Engineer: A tyrosine in a loop, beside a leucine-rich stretch of helix, marks this site on the J domain of the Escherichia coli co-chaperone HscB.

The target sequence is: DYFTLFGLPARYQLDTQALSLRFQDLQRQYHPDKFASGSQAEQLAAVQQSATINQAWQTLRHPLMRAEYLLSL

The starting minibinder, of 90 residues, is: NNNNSFTLSLKEFEFFLEHPEDALRLAERLIAEGVEDAETQLIIVILVLVAIFFLGGGKNREKIIQIMREMADNDPQFKEYFELFLKRAQ

Co-folded model of the target and the binder:
Amino acid sequence: DYFTLFGLPARYQLDTQALSLRFQDLQRQYHPDKFASGSQAEQLAAVQQSATINQAWQTLRHPLMRAEYLLSL
Amino acid sequence: NNNNSFTLSLKEFEFFLEHPEDALRLAERLIAEGVEDAETQLIIVILVLVAIFFLGGGKNREKIIQIMREMADNDPQFKEYFELFLKRAQ
């Protein structure tokens, strides 16, 4: 789930600084530019992973979206 | 607080506990207005959780209580709201 992606407990109250730092770290690791010389499959995978990281971050940083996500689990 | 309709008194919160359809309507209006300030965002969360708790089929009762407890533990002002919510939730 999105909490596992960021190494955070699945709770409403979260460490927003830890979330931001982990998000930045994941974006550095999976930014599509890091895979520009790879195969088309590798480039697609990097885009998909970067999109997943962004979706997870937008969900967990927003109070209502975080609460609704927790209810969906 | 002095400023606007996005601040909830305990009396207003009690009204929404008794009228969860109105809580949902207000939350939907606030979302549509796109107001991003932190106080309004917390009000939206509270109203949505109240609506889900009382209008839903009971699936998320314990999860909603836990989220509300975490909000109350983090902010003393919400402690009274949480206690009133628990009394009504029975």
């Amino acid at each position: 789930d999105y909490f596992t992606l960021f190494g955070l407990p699945a709770r409403y109250q979260l460490d927003t600084q830890a979330l931001s730092l982990r998000f930045q770290d994941l974006q550095r690791q999976y930014h599509p530019d890091k895979f520009a010389s790879g195969s088309q499959a590798e480039q697609l995978a990097a885009v998909q992973q970067s999109a997943t990281i962004n979706q997870a971050w937008q969900t967990l940083r927003h109070p209502l979206m975080r609460a609704e996500y927790l209810l969906s689990l | 607080n002095n400023n606007n309709s996005f601040t909830l008194s305990l009396k207003e919160f009690e009204f929404f506990l008794e009228h969860p359809e109105d809580a949902l309507r207000l939350a939907e209006r606030l979302i549509a207005e796109g107001v991003e300030d932190a106080e309004t965002q917390l009000i939206i969360v509270i109203l949505v959780l109240v609506a889900i708790f009382f209008l839903g089929g009971g699936k998320n009762r314990e999860k909603i209580i836990q989220i509300m407890r975490e909000m109350a533990d983090n902010d003393p002002q919400f402690k009274e709201y949480f206690e009133l919510f628990l009394k009504r939730a029975q």

How do they meet?

Analyst: Every structure and outcome here is computed, not measured. The binder's third helix lays Val45 and Val48 against target Leu64. From its fourth helix, Ile67 reaches that tyrosine, Tyr12, along with target Ala67, Leu70 and Leu71. Each variant is compared with the parent, the best design so far.

Engineer: What does F16Y do in the binder's first helix?

Analyst: It scores level with the parent and is not kept. Neither ring has a lasting contact with the target, so the added hydroxyl has no partner there.

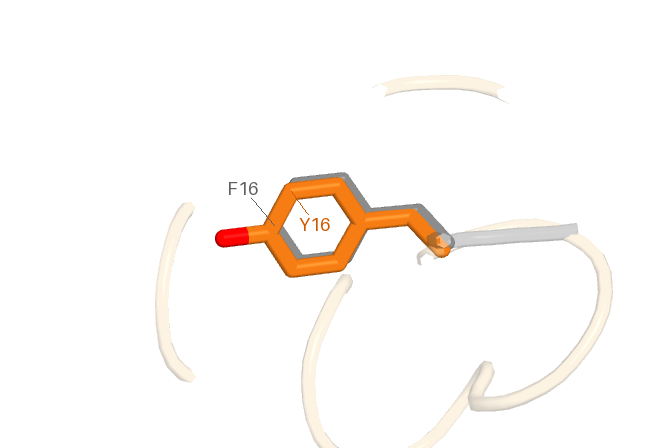
F16Y is shown with the old side chain gray and the new one orange; target residues, blue in other close-ups, are too distant to draw. Dashes in these pictures mark polar contacts in a single prediction; the text goes by what most predictions agree on, which may be fewer bonds.

Engineer: And E70Q with N74V, in the fourth helix?

Analyst: That variant scores below the parent. Gln70 preserves the glutamate's packing against target Arg11 and Tyr12 and its hydrogen bonds to the Tyr12 and Gln13 backbone. Valine cannot make Asn74's hydrogen bond to target Gln13 and only grazes it. Either that loss or the removed charge could be responsible.

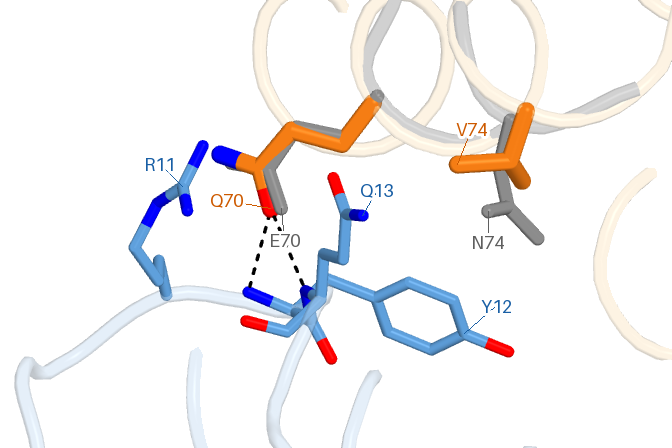
E70Q and N74V appear with target Arg11, Tyr12 and Gln13.

Engineer: How about G58K, in the loop before that helix?

Analyst: It scores about the same, so the parent stays. Neither glycine nor lysine engages the target, and a few contacts shift elsewhere to no net effect.

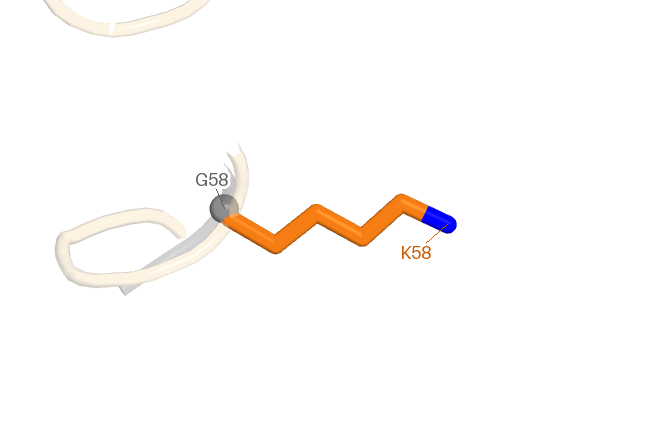
G58K is shown with no target residue in range.

Engineer: What happens with N74D?

Analyst: This scores slightly above the parent and replaces it. Aspartate, like asparagine, hydrogen-bonds to target Gln13 and rests against it, while binder Leu42 now meets target Pro63. A charged acceptor of the same size may suit the glutamine's amide a little better.

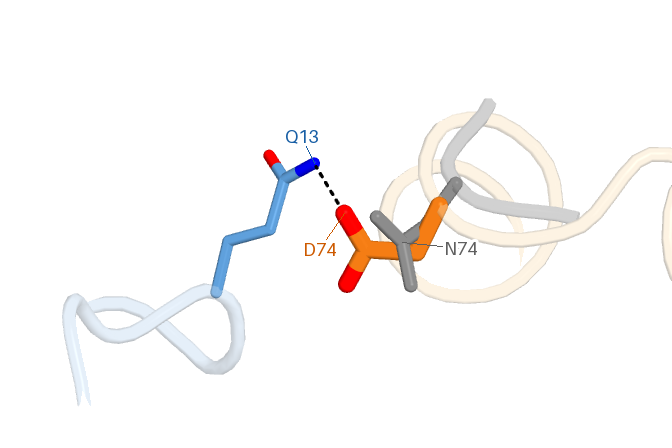
N74D is drawn beside target Gln13.

Engineer: And I67V, also in the fourth helix?

Analyst: Valine scores below the parent. Isoleucine spans target Tyr12, Ala67, Leu70 and Leu71, whereas valine, a carbon shorter, reaches only Tyr12. That carbon seems necessary to bridge the target's loop and helix.

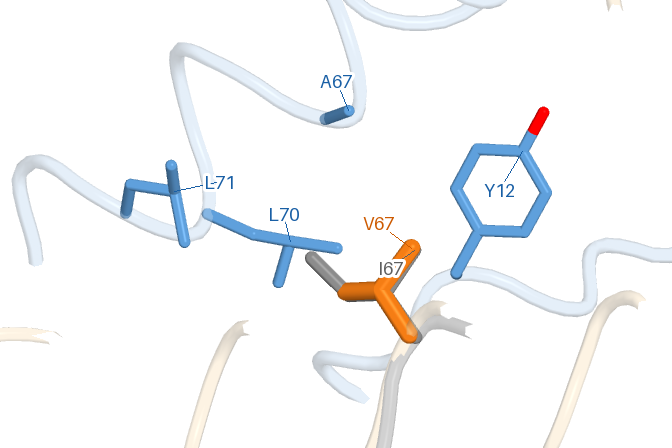
I67V appears among target Tyr12, Ala67, Leu70 and Leu71.

Engineer: What about L42V, in the third helix?

Analyst: It scores below the parent. Leucine lies against target Pro63, and valine loses that contact. Binder Gln41 also loses its hydrogen bond to target His62, and binder Ile64 and Ile67 come off target Leu71, suggesting that the shorter side chain alters how the binder sits.

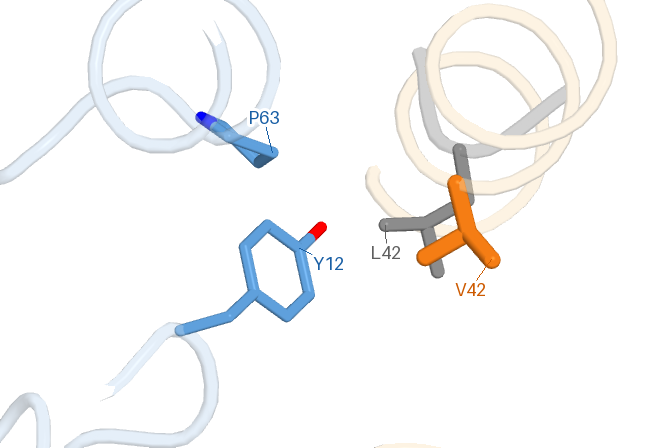
L42V is shown with target Tyr12 and Pro63.

Engineer: Take R61H in the fourth helix, with D75N in the following loop.

Analyst: The pair ties with the parent and is dropped. Neither position holds the target before or after. Binder contacts with target His62 and Pro63 lapse, while binder Ile52 gains one with target Leu71.

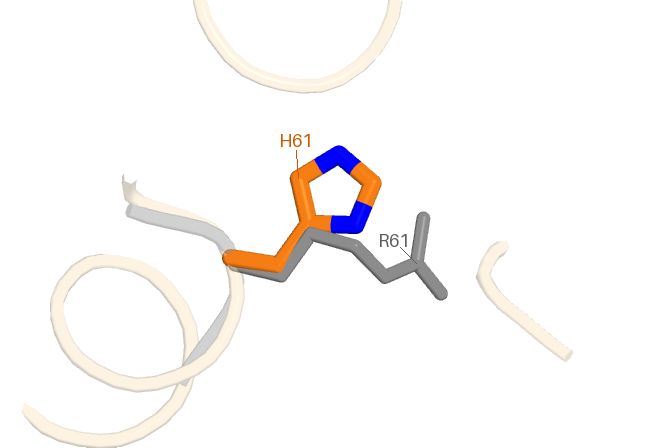
R61H is shown without target residues, none being near enough.

Engineer: How does A89I fare, in the fifth helix?

Analyst: It scores above the parent and is carried forward with N74D. Neither alanine nor isoleucine has a steady target contact, so the interface does not explain the gain. The larger hydrophobic group might help the binder's own packing.

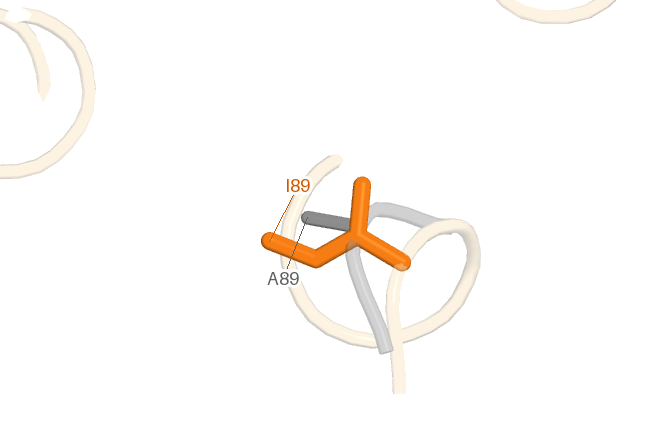
A89I appears with no target residue close by.

Engineer: And R29E, in the second helix?

Analyst: It scores on a par with the parent, which stays. The charge reverses, but neither side chain engages the target.

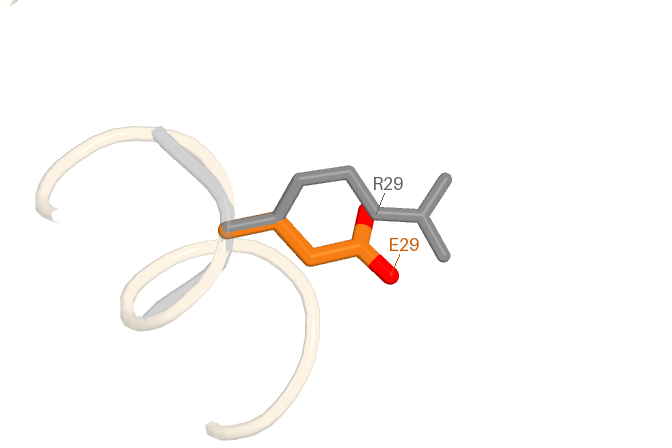
R29E is drawn with the target out of range.

Engineer: What of L49W in the third helix, with N60W in the loop after it?

Analyst: Together they score far below the parent. Leu49 brushes target Leu71, and Asn60 both lies against that residue and hydrogen-bonds to its backbone. With the tryptophans, the binder cannot be placed reliably. Crowding is plausible, but neither substitution can be blamed alone.

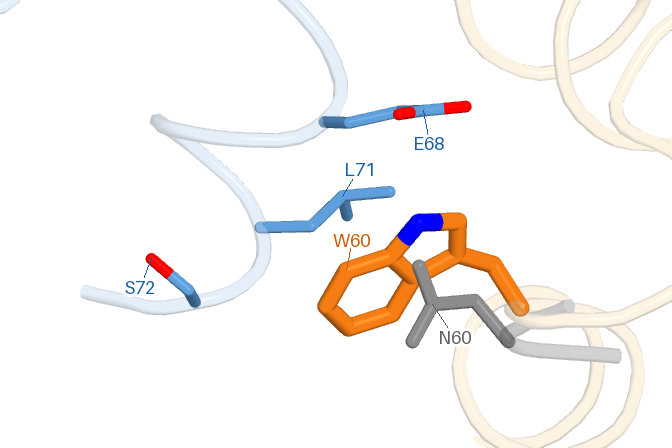
N60W is shown near target Glu68, Leu71 and Ser72, with the old binder laid onto the new pose.

Engineer: Back in the fourth helix, what does D74T do?

Analyst: Threonine scores level with the parent, so aspartate remains. It keeps the packing against target Gln13 without the hydrogen bond, which suggests that bond contributes little.

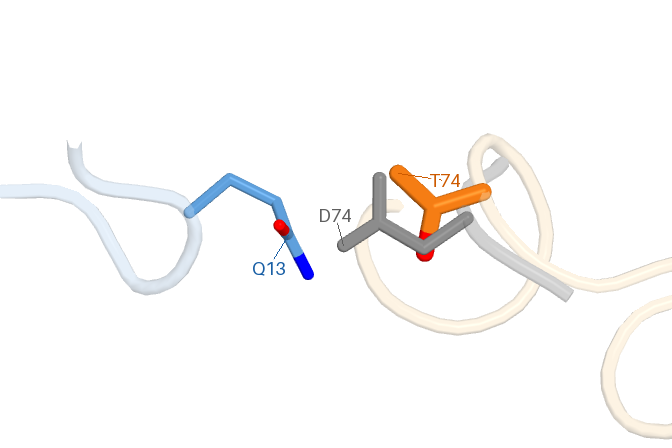
D74T appears next to target Gln13.

Engineer: And I64M, earlier in that helix?

Analyst: The variant scores much like the parent and is not adopted. Both residues rest on target Leu71, so this position appears to accept either a branched or a flexible hydrophobic chain.

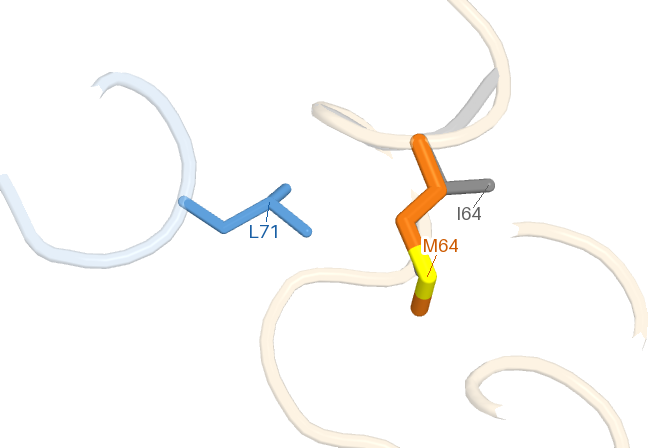
I64M is drawn with target Leu71.

Engineer: How about D74Y?

Analyst: Tyrosine ties with the parent, and aspartate again stays. The ring leans on target Gln13, but the hydrogen bond goes. As with threonine, contact seems sufficient, so aspartate's earlier small gain cannot be firmly assigned to its charge.

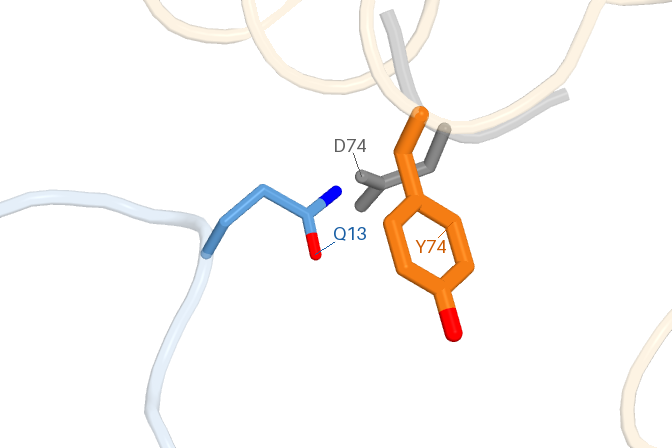
D74Y is shown alongside target Gln13.

Engineer: What does Q41M do in the third helix?

Analyst: It scores even with the parent and is left behind. In this parent Gln41 only skims target His62 and Pro63, whereas methionine settles against both. Closer contact at this edge brings no evident benefit.

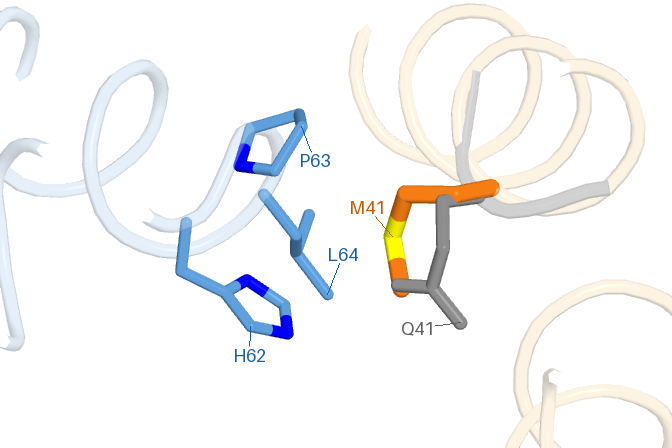
Q41M appears with target His62, Pro63 and Leu64.

Engineer: And V45L with V48Q, further along?

Analyst: This variant scores far below the parent. Both valines cover target Leu64, and Val45 also meets target Pro63. Leu45 keeps Leu64 but trades Pro63 for target Tyr12 and Ala67, while Gln48 hardly reaches target Leu64 and Glu68. The fourth helix loses some packing too. Extra bulk may displace the binder, and a polar amide may cover leucine poorly, but the effects are not separated.

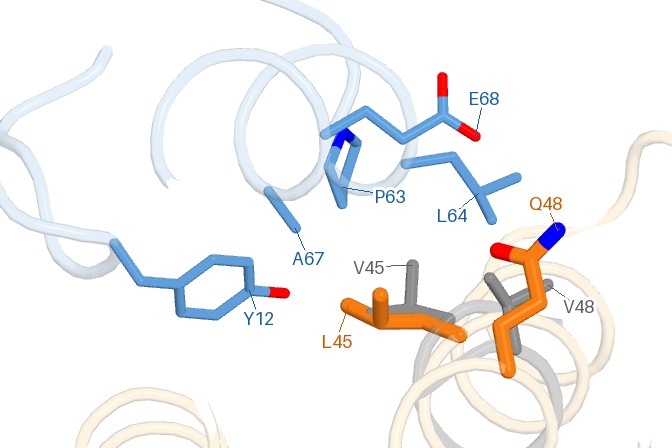
V45L and V48Q are drawn with target Tyr12, Pro63, Leu64, Ala67 and Glu68.

Engineer: What happens with I67L?

Analyst: Leucine scores far below the parent. It retains target Ala67, Leu70 and Leu71 but loses Tyr12, the reverse of valine. Binder Val45 also leaves target Leu64, and binder Lys63 loses its hydrogen bond to the target's Leu73 backbone. Since leucine and isoleucine are isomers, the position of the branch probably matters as well as reach.

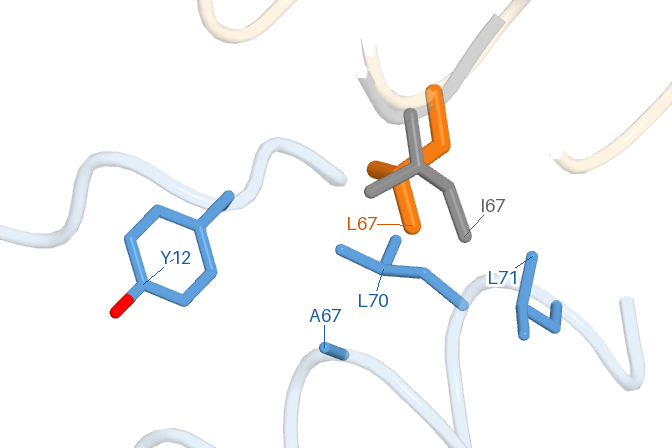
I67L is shown with target Tyr12, Ala67, Leu70 and Leu71, with the old binder overlaid on the new pose.

Engineer: And I52M, in the third helix?

Analyst: It probably scores below the parent, which stays. Methionine sits against target Leu71 where isoleucine only grazes it, and binder Glu70 gains a salt bridge to target Arg11. These added contacts do not explain the apparent decline.

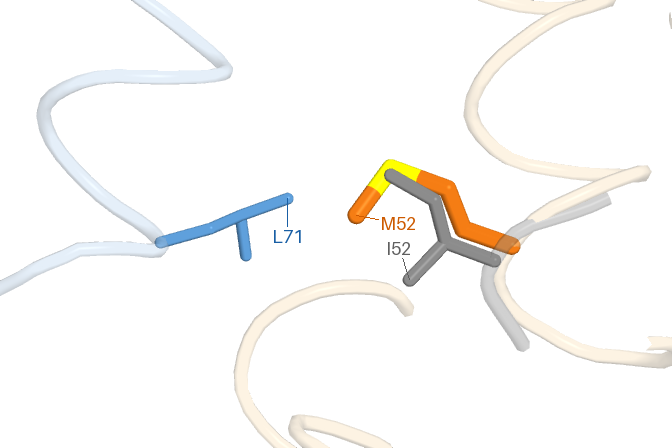
I52M appears beside target Leu71.

Engineer: What about F6Y, in the binder's opening loop, with I52K?

Analyst: The pair scores above the parent, and both substitutions are kept. Position 6 has no stable target contact either way, while Lys52 lies more fully against target Leu71 than isoleucine does. Lysine can offer its carbon chain to a leucine and leave its charge in water. Yet methionine makes that contact without benefit, so packing alone is an unlikely explanation, and F6Y may contribute.

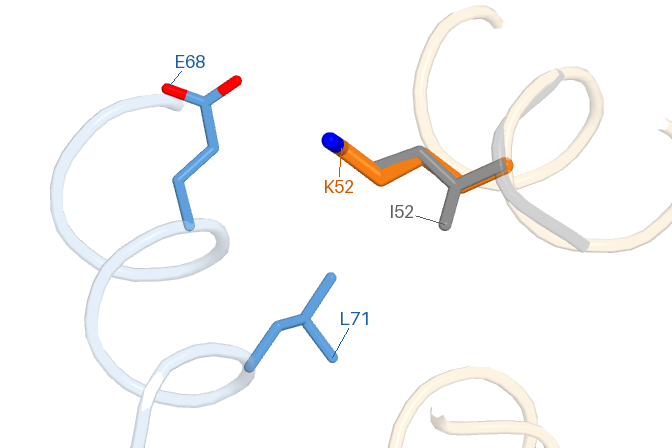
I52K is drawn with target Glu68 and Leu71.

Engineer: And E21K, in the second helix?

Analyst: It scores level with the parent and is not retained. Neither glutamate nor lysine finds a steady partner on the target.

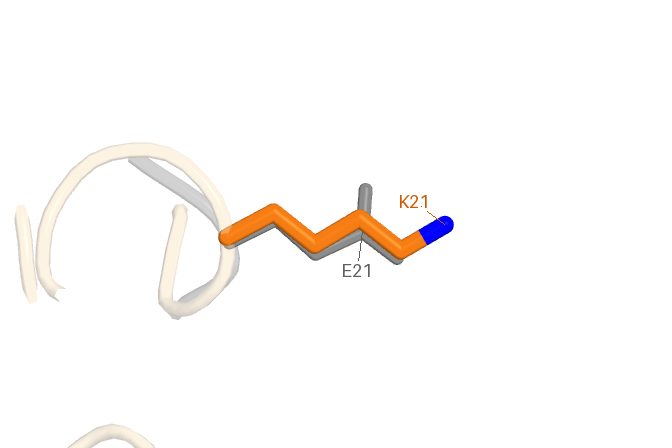
E21K is shown with no target residue near enough to draw.

Engineer: Which design comes out best overall?

Analyst: The one carrying F6Y, I52K, N74D and A89I. It scores far above the start, and its interface is predicted with confidence.

Its sequence is: NNNNSYTLSLKEFEFFLEHPEDALRLAERLIAEGVEDAETQLIIVILVLVAKFFLGGGKNREKIIQIMREMADDDPQFKEYFELFLKRIQ

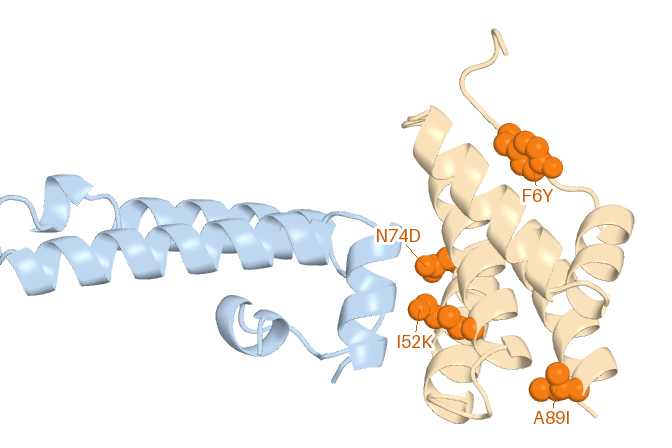
The final complex has the target in pale blue and the binder in pale orange, with the side chains changed by F6Y, I52K, N74D and A89I as orange spheres.

Engineer: So what does this target want from a binder?

Analyst: The predictions favor a closely fitted hydrophobic center. Binder position 67 prefers isoleucine, which joins target Tyr12 to Ala67, Leu70 and Leu71. Leucine at 42 reaches target Pro63, compact valines at 45 and 48 cover target Leu64, and binder Met71, never varied, rests on target Tyr12. Around target Leu71, binder position 64 accepts isoleucine or methionine, and lysine at 52 is favored, at least alongside F6Y.

Polar side chains line the rim. Binder Asn60 and Lys63 hydrogen-bond to the backbone of target Leu71 and Leu73 respectively, and binder Glu70 to that of target Tyr12 and Gln13, though none is tested alone. Binder positions 41 and 74 are more forgiving, with aspartate slightly ahead of asparagine at 74.

The predictions argue against shortening binder Leu42, shortening or rebranching Ile67, and probably methionine at 52. They also disfavor the pairs L49W with N60W, V45L with V48Q, and E70Q with N74V. Substitutions away from the interface mostly change little, although isoleucine at 89 is favored, and an extra contact alone is no assurance of better predicted binding.